# A nanobody against UPF0435 protein AUC31_05210

An asparagine stands beside a proline at the start of a helix, its amide able both to give and to accept hydrogen bonds. It marks one edge of a largely helical, acidic site on our target, the Bacillales UPF0435 protein AUC31_05210. Every structure and outcome we discuss is a model's prediction, untested by experiment.

The target: MDLSKQSPENVDFMIEEIKTKLRMVNVDAMKAEHFNTSEYEDLREIYEMVKNRDNFSPNEMQAIASELGSLRK

The starting nanobody: QVKLEESGGGLVQAGGSLRLSCAASGSTSTILIVGWFRQAPGKEREFVADILLSNSSTYYADSVKGRFTIYRDNYKNTVYLQMNSLKPEDTAVYYCNAFIRRSLPYYWGQGTQVTVSS

In silico complex, binder last:
């Protein structure tokens, strides 16, 4: 709900929550101002999926990291 | 838009083998990972194995490592779970699951029963 509006603060929040929950170290290079509308929605979908689950296999973590790295492609 | 159908379950004696199949249809190009989970009566669903389709990397729960092998068909729409050296504690409904590109919902099959008699 409160993520329905794109903002740099919301992007930073979602990225940090994903990094924290999955213990990722290689995601912090993304700048919030780079996100167009489509990229923002993709990030939000990844965030919601990560938020709603408690456990991820190593393969799932790798896939999520790859998807985050491919945003803007 | 992804549909998963499991097959290959059945009754087998301890020490025996079964091969489960997970056939995917629909928007299958979006699938990143296919996995197997199982649930015995009165227990929580537990992870069994998965395979990352981009490079065929596999991961196994400790309880099945060395006995179960997950692999994909050359046609890419079917993933198999070869289950060897089966034990009574492997008795469960086995579900396949698809992790898809940038999607909130997992896709699950209906499950296939595996029963291992002593």
């Amino acid at each position: 709900m409160d993520l329905s509006k794109q903002s740099p603060e919301n992007v930073d929040f979602m990225i940090e929550e994903i990094k924290t929950k999955l213990r990722m170290v290689n995601v912090d290079a993304m700048k919030a101002e780079h996100f167009n509308t489509s990229e923002y929605e993709d990030l939000r979908e990844i965030y919601e999926m990560v938020k709603n689950r408690d456990n991820f296999s190593p393969n799932e973590m790798q896939a999520i990291a790859s998807e985050l790295g491919s945003l803007r492609k | 838009q992804v549909k998963l159908e499991e097959s290959g379950g059945g009754l087998v004696q301890a020490g025996g083998s079964l091969r489960l199949s997970c056939a995917a249809s629909g928007s299958t190009s979006t699938i990143l990972i296919v996995g197997w989970f199982r649930q015995a009566p009165g227990k929580e669903r537990e992870f069994v194995a998965d395979i990352l389709l981009s490079n065929s990397s596999t991961y196994y729960a400790d309880s099945v490592k060395g006995r179960f092998t997950i692999y994909r068909d050359n046609y890419k729409n079917t993933v198999y779970l070869q289950m060897n050296s089966l034990k009574p504690e492997d008795t469960a409904v086995y579900y396949c699951n698809a992790f898809i590109r940038r999607s909130l919902p997992y896709y699950w099959g209906q499950g296939t029963q595996v029963t291992v008699s002593s």

Numbering runs sequentially along each chain rather than by an antibody scheme. That asparagine is target Asn59, initially surrounded by the binder's Ile33, Asp50, Leu52 and Ser57. The binder's third loop, CDR3, reaches toward target Asp42, Met49 and Glu67. Each variant mutates the binder and is compared with the parent sequence, the best design so far.

## 1. Positions 33 and 99

With isoleucine 33 to valine and phenylalanine 99 to methionine included, the binder is predicted to outbind the parent sequence. In CDR1, the shorter valine still meets target Asn59 and Glu60 but gives up Ala63. In CDR3, methionine keeps the ring's contacts with target Met49, Glu60 and Ile64 and adds Phe56. Its flexibility may suit this largely hydrophobic patch, though either mutation could be responsible. Both carry forward.

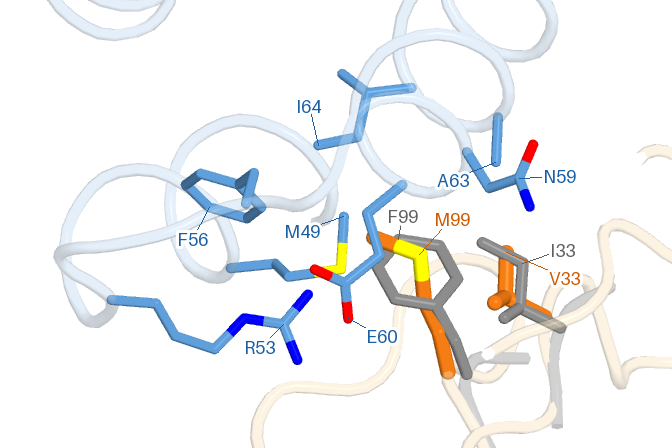
Isoleucine 33 to valine and phenylalanine 99 to methionine, old side chains gray and new orange, with target residues including Met49, Phe56 and Asn59 in blue. Only one of the repeated predictions is pictured each time, with dashes for its possible hydrogen bonds; some don't hold up in repeat predictions, and the text doesn't count them.

## 2. Positions 32, 103 and 105

For the variant with leucine 32 to valine, serine 103 to threonine and proline 105 to alanine, binding probably improves. In CDR1, position 32 withdraws from target Glu67 and only grazes Ala63. In CDR3, Thr103 finds target Glu45, while position 105 still has no lasting contact. The loop may be resettling: binder Arg102 gains a backbone hydrogen bond to target Glu67, although Met99 and Arg101 lose contacts. We keep all three.

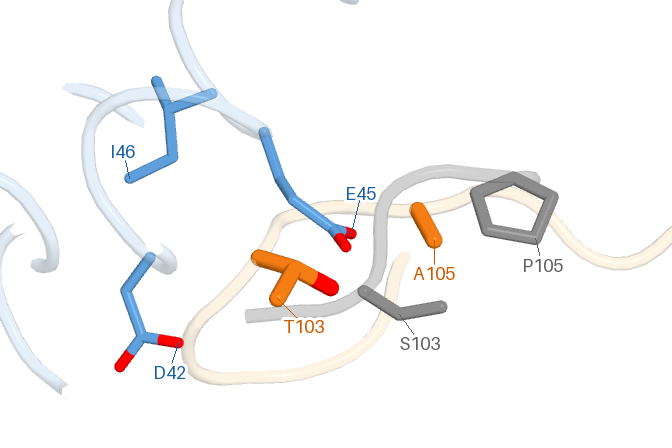
Serine 103 to threonine and proline 105 to alanine near target Asp42, Glu45 and Ile46, with the old binder overlaid on the new pose.

## 3. Positions 33 and 52

Valine 33 to glutamate with leucine 52 to serine gives a weaker predicted hit than the parent sequence. Glutamate puts a negative charge near target Glu60. In CDR2, serine scarcely reaches target Asn59, where leucine rested against both Asn59 and Gln62. Repulsion and lost packing are both plausible costs.

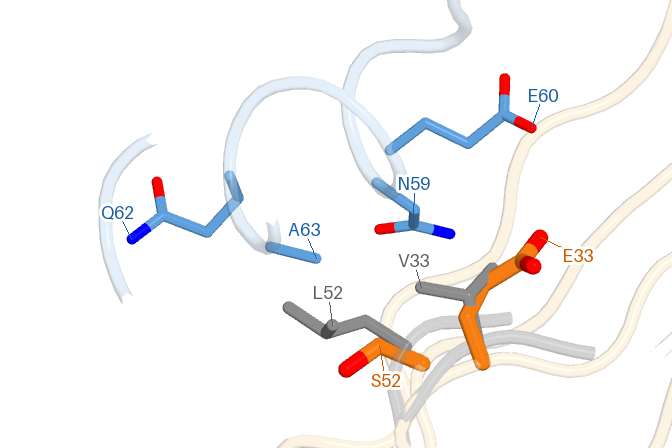
Valine 33 to glutamate and leucine 52 to serine near target Asn59, Glu60 and Gln62.

## 4. Positions 34, 56 and 104

We change valine 34 to threonine, serine 56 to aspartate and leucine 104 to arginine, and the model predicts impaired binding. Position 104, in CDR3, trades leucine's broad contact with target Ile46, Met49, Ala63, Ile64 and Glu67 for a salt bridge to Glu45. Positions 34 in CDR1 and 56 in CDR2 make no lasting contact before or after. The trade may be unfavorable here, or those two may act indirectly.

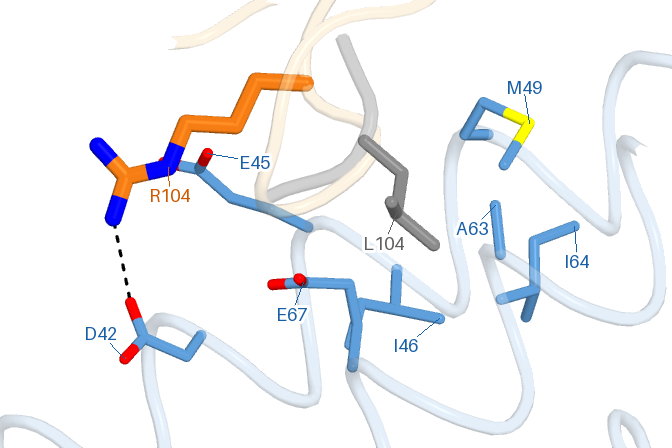
Leucine 104 to arginine among target residues including Glu45, Ile46, Met49 and Ile64.

## 5. Positions 104 and 106

With leucine 104 to arginine and tyrosine 106 to serine, the binder appears in the model to bind more tightly. Arg104 again forms a salt bridge with target Glu45, but now adds a backbone hydrogen bond to it and lies along Glu48 and Met49, despite the like charge of Arg44 nearby. Ser106, also in CDR3, surrenders tyrosine's hydrogen bonds to target Arg53 and Glu60 and its contact with Met49.

Removing the ring may let the loop settle differently. Since the same arginine appears in the previous variant, its company evidently matters. This pair enters the parent sequence.

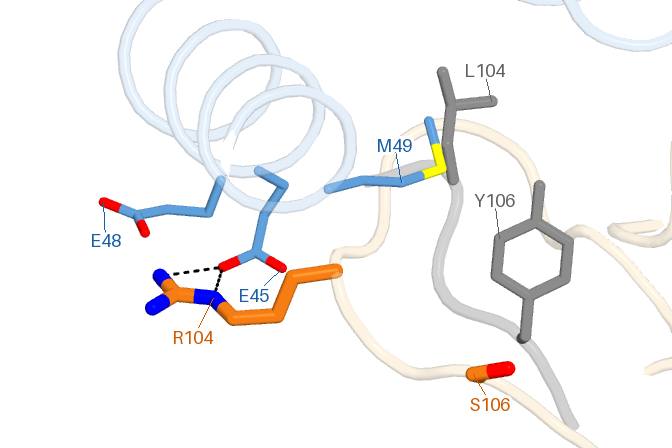
Leucine 104 to arginine and tyrosine 106 to serine near target Glu45, Glu48 and Met49, with the old binder overlaid on the new pose.

## 6. Positions 57, 59 and 102

Carrying serine 57 to proline, tyrosine 59 to serine and arginine 102 to proline, the binder is expected to underperform the parent sequence badly. Arg102 has salt bridges to target Asp42 and Glu67, a hydrogen bond to Ser70, and contacts with Ile46 and Leu71; proline merely brushes Glu67. In CDR2, position 57 retains only its backbone hydrogen bond to target Asn59, while position 59 still touches Pro58. The pose shifts, plausibly because an anchor is gone.

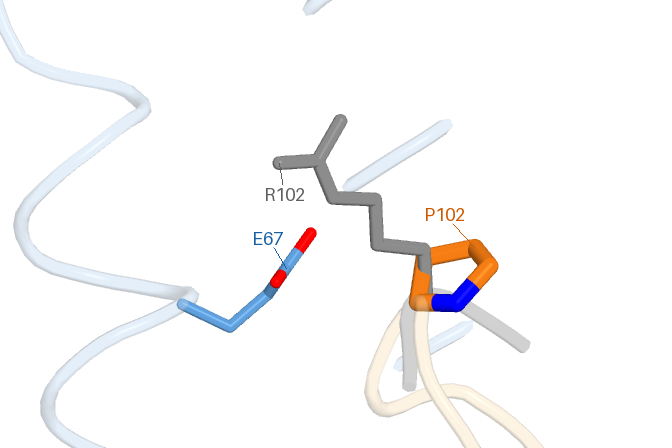
Arginine 102 to proline near target Glu67, with the old binder overlaid on the new pose.

## 7. Positions 33 and 58

For valine 33 to tyrosine with threonine 58 to tyrosine, binding probably deteriorates sharply. Tyr33 adds target Ala63 to valine's contacts, while position 58 in CDR2 still only skims Asn59. Binder Val32, Met99 and Arg102 lose their contacts with target Ala63, Phe56 and Asp42, respectively, suggesting that the added bulk disturbs the fit.

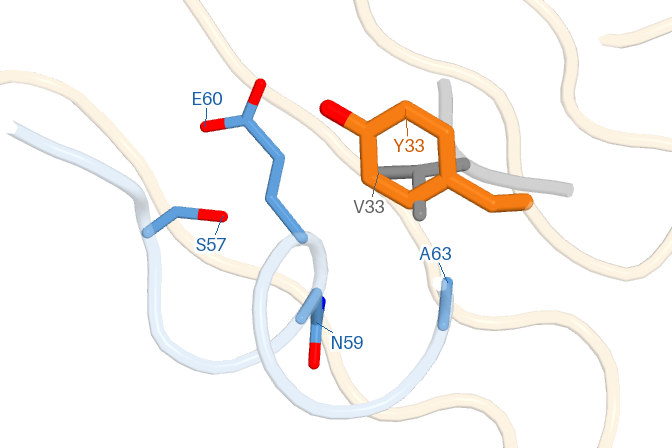
Valine 33 to tyrosine near target Asn59, Glu60 and Ala63.

## 8. Positions 33, 50 and 102

Valine 33 to proline, aspartate 50 to glycine and arginine 102 to tyrosine make a far weaker predicted hit. The model cannot place this variant reliably, so we reason from what is removed. Glycine cannot make the side-chain hydrogen bonds that an aspartate in CDR2 can offer target Ser57 and Asn59, and tyrosine cannot replace arginine's salt bridges. Proline may also distort CDR1.

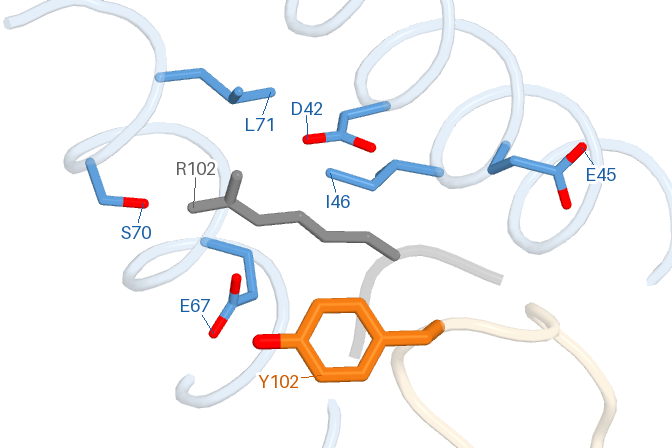
Arginine 102 to tyrosine near target Asp42, Glu67 and Ser70, with the variant overlaid on the earlier pose.

## 9. Positions 32 and 102

We change valine 32 to glycine and arginine 102 to alanine, and severe impairment is predicted. No trustworthy pose emerges. Glycine removes the side chain that meets target Ala63, and alanine has neither the reach nor the charge to link Asp42 and Glu67, probably the greater loss.

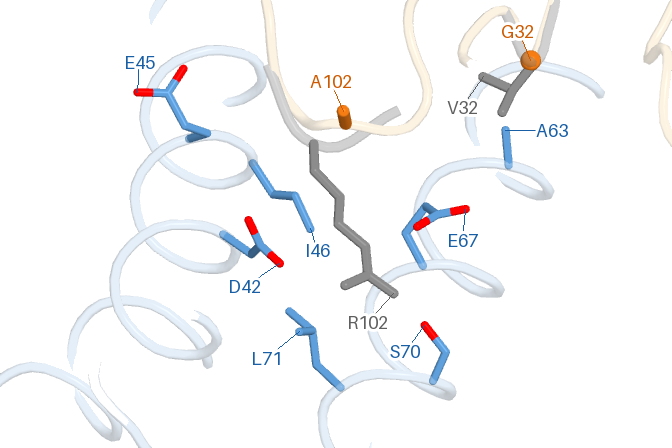
Valine 32 to glycine and arginine 102 to alanine near target Asp42, Ala63 and Glu67, with the variant overlaid on the earlier pose.

## 10. Positions 57 and 59

With serine 57 to asparagine and tyrosine 59 to phenylalanine, modelled binding appears far less tight. Phenylalanine still rests on target Pro58, but position 57 keeps only its backbone hydrogen bond to Asn59, and binder Arg102 loses target Leu71. Serine's hydroxyl may have just the right reach, though these modest changes hardly explain so large a drop.

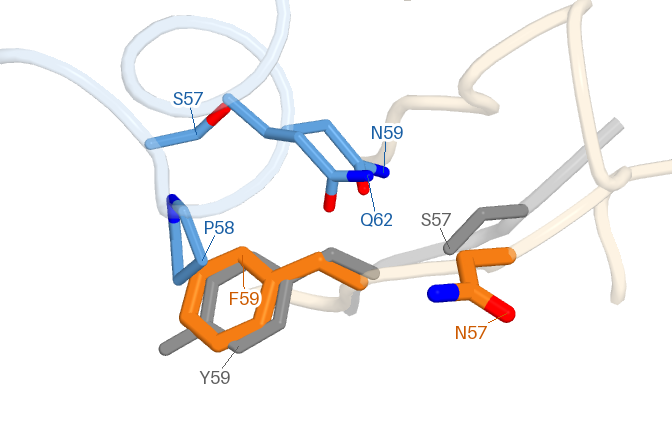
Serine 57 to asparagine and tyrosine 59 to phenylalanine near target Pro58 and Asn59.

## 11. Positions 59 and 104

With tyrosine 59 to tryptophan and arginine 104 to asparagine included, the binder should, by prediction, fall far short of the parent sequence. Tryptophan maintains contact with target Pro58. Asn104 keeps the backbone hydrogen bond to target Glu45 and still touches Glu48 and Met49, but the salt bridge disappears. That suggests charge matters, although the larger ring may share the cost.

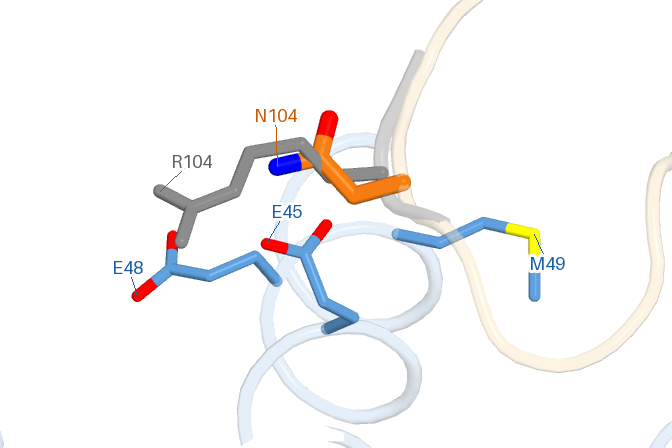
Arginine 104 to asparagine near target Glu45, Glu48 and Met49.

## 12. Positions 30, 32 and 104

For threonine 30 to serine, valine 32 to leucine and arginine 104 to leucine, binding probably weakens. Position 30 in CDR1 has no lasting contact either way. Leu32 regains target Glu67, and Leu104 returns to the patch around Ile46 and Ile64, abandoning Glu45. Binder Met99 loses target Met49 and Phe56. The restored packing apparently does not repay these losses.

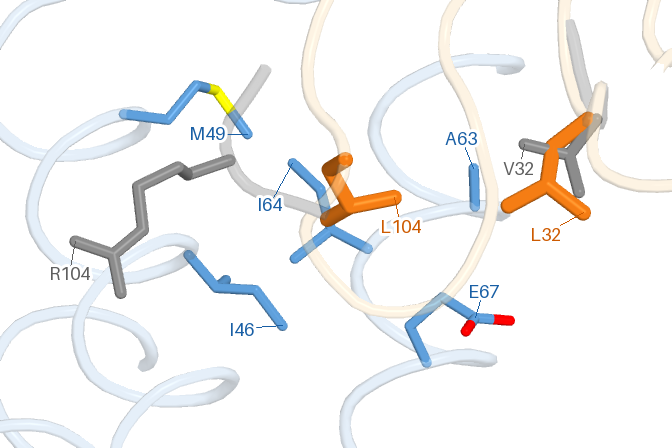
Valine 32 to leucine and arginine 104 to leucine near target Ile46, Ile64 and Glu67, with the old binder overlaid on the new pose.

## 13. Positions 32 and 102

Valine 32 to isoleucine with arginine 102 to tyrosine yields a much weaker predicted hit. Its placement is uncertain. Isoleucine is a small change beside target Ala63, so suspicion falls on exchanging the cation between Asp42 and Glu67 for a neutral ring.

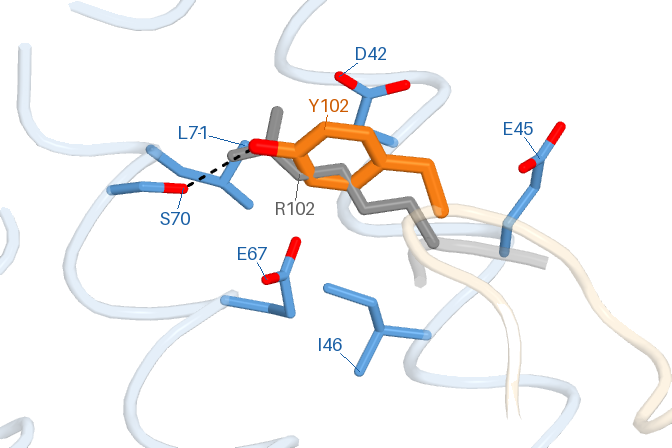
Arginine 102 to tyrosine near target Asp42, Glu67 and Ser70.

## 14. Positions 33, 57 and 103

We change valine 33 to lysine, serine 57 to tyrosine and threonine 103 to lysine; the predicted result is heavy impairment. There is no dependable pose to inspect. Lysines might seem suited to target Glu60 and Glu45, but Lys33 and Tyr57 may crowd Asn59, where small side chains sit in the parent sequence.

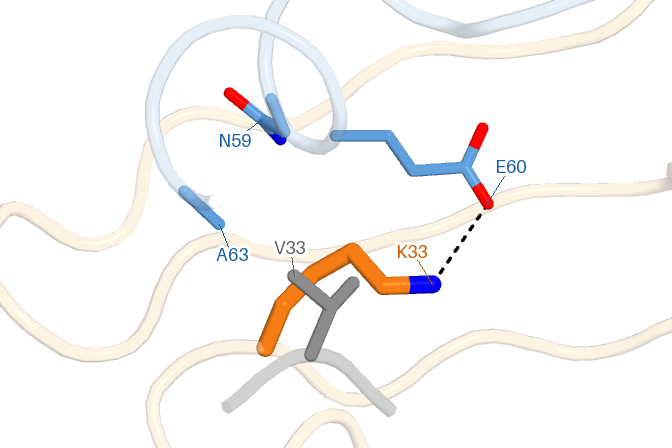
Valine 33 to lysine near target Asn59, Glu60 and Ala63.

## 15. Positions 57 and 59

With serine 57 to alanine and tyrosine 59 to leucine, the binder appears much less tightly bound in prediction. The model settles on no convincing arrangement. Alanine lacks the hydroxyl for target Asn59 and leucine lacks the flat ring for Pro58, so both may loosen CDR2.

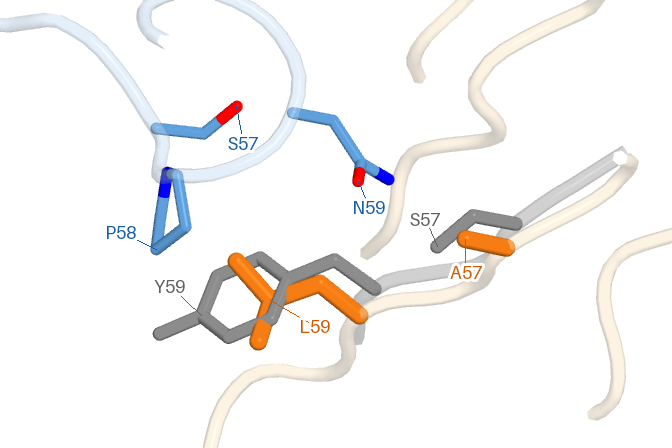
Serine 57 to alanine and tyrosine 59 to leucine near target Pro58 and Asn59.

## 16. Positions 57 and 101

Given serine 57 to histidine and arginine 101 to lysine, the binder is predicted to trail the parent sequence. Histidine preserves serine's hydrogen bonding to target Asn59, which may be why the drop is smaller than with other replacements here. Lys101 in CDR3 still touches target Glu67, but neighboring Arg102 stops lying against it. The contacts offer little further explanation.

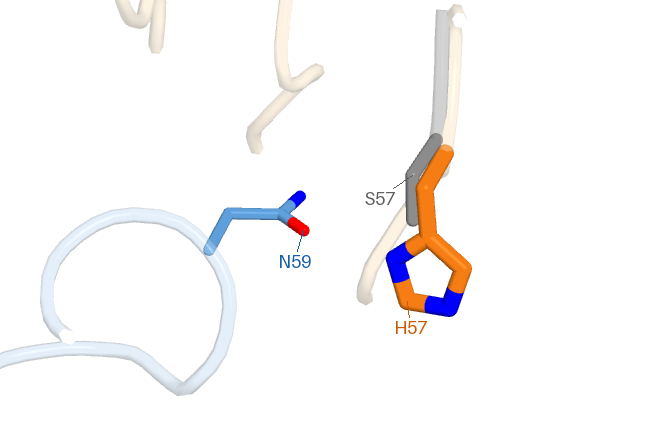
Serine 57 to histidine beside target Asn59.

## 17. Positions 57, 58 and 103

For serine 57 to proline, threonine 58 to valine and threonine 103 to aspartate, binding probably falls steeply. The pose is unresolved. The first two mutations strip hydroxyls from CDR2 near target Asn59, and aspartate may be repelled by Glu45, which Thr103 lightly touches.

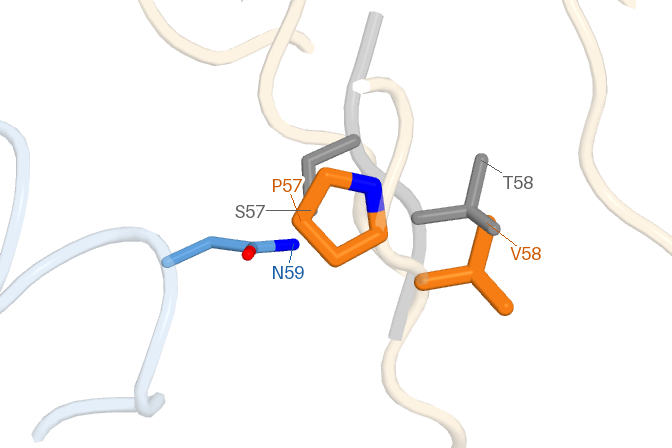
Serine 57 to proline and threonine 58 to valine beside target Asn59.

## 18. Positions 52, 103 and 104

Leucine 52 to isoleucine, threonine 103 to valine and arginine 104 to glycine produce a far weaker computed hit. We have no reliable complex. Glycine forfeits the salt bridge to target Glu45 and may slacken CDR3. The other mutations are subtler, though isoleucine's branching could disturb packing against target Asn59, Gln62 and Ala63.

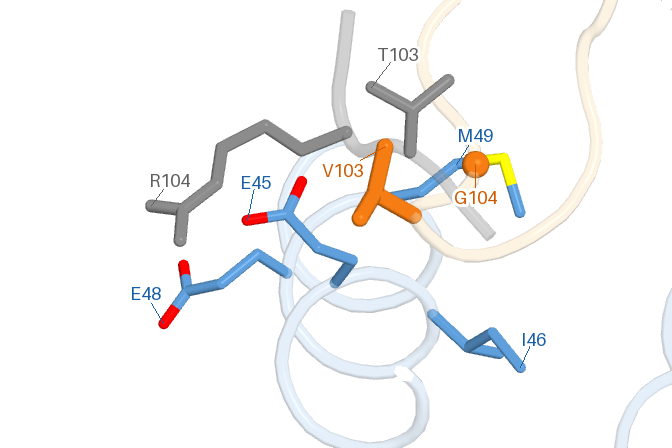
Threonine 103 to valine and arginine 104 to glycine near target Glu45, Glu48 and Met49, with the variant overlaid on the earlier pose.

## 19. Positions 33 and 52

We change valine 33 to asparagine and leucine 52 to histidine, and the prediction is a large loss of binding. The model cannot say where this binder sits. Both mutations replace hydrocarbon beside target Asn59 with polar groups, which may shed water without finding compensating partners.

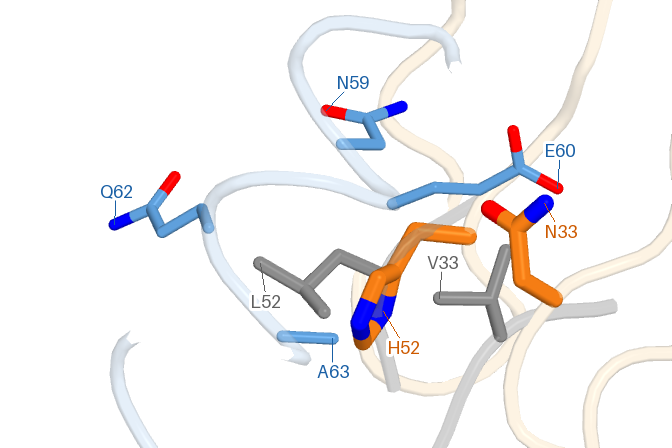
Valine 33 to asparagine and leucine 52 to histidine near target Asn59, Glu60 and Gln62.

## What this target wants

The best design is variant 5, which combines the mutations of variants 1, 2 and 5. Its predicted binding is far better than the starting nanobody's, with moderate confidence in the interface.

Its sequence: QVKLEESGGGLVQAGGSLRLSCAASGSTSTIVVVGWFRQAPGKEREFVADILLSNSSTYYADSVKGRFTIYRDNYKNTVYLQMNSLKPEDTAVYYCNAMIRRTRASYWGQGTQVTVSS

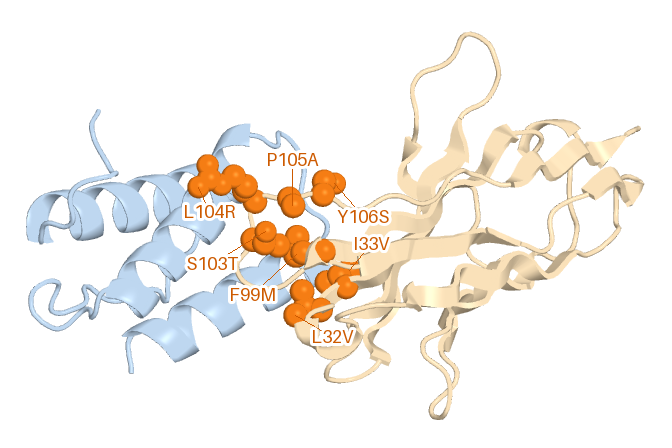
The final complex, with the target pale blue, the binder pale orange and side chains that differ from the start as orange spheres.

Because mutations always come in groups, individual preferences remain inferences. In CDR3, the predictions favor long, positive side chains facing the target's acids: Arg102 between target Asp42 and Glu67, and Arg104 at Glu45, accompanied by a small Ser106. Flexible Met99 covers target Met49 and Phe56.

Around target Asn59, they favor a compact fit, with Val33 and Leu52 supplying hydrocarbon and Asp50 and Ser57 supplying hydrogen bonds. Binder Val32 meets target Ala63, Tyr59 covers Pro58, and framework Phe47 rests on target Ser57.

The predictions argue against removing the charge at binder position 102 or 104, putting bulk or polarity at 33, making 52 polar, and replacing Ser57 or Tyr59, even with close relatives.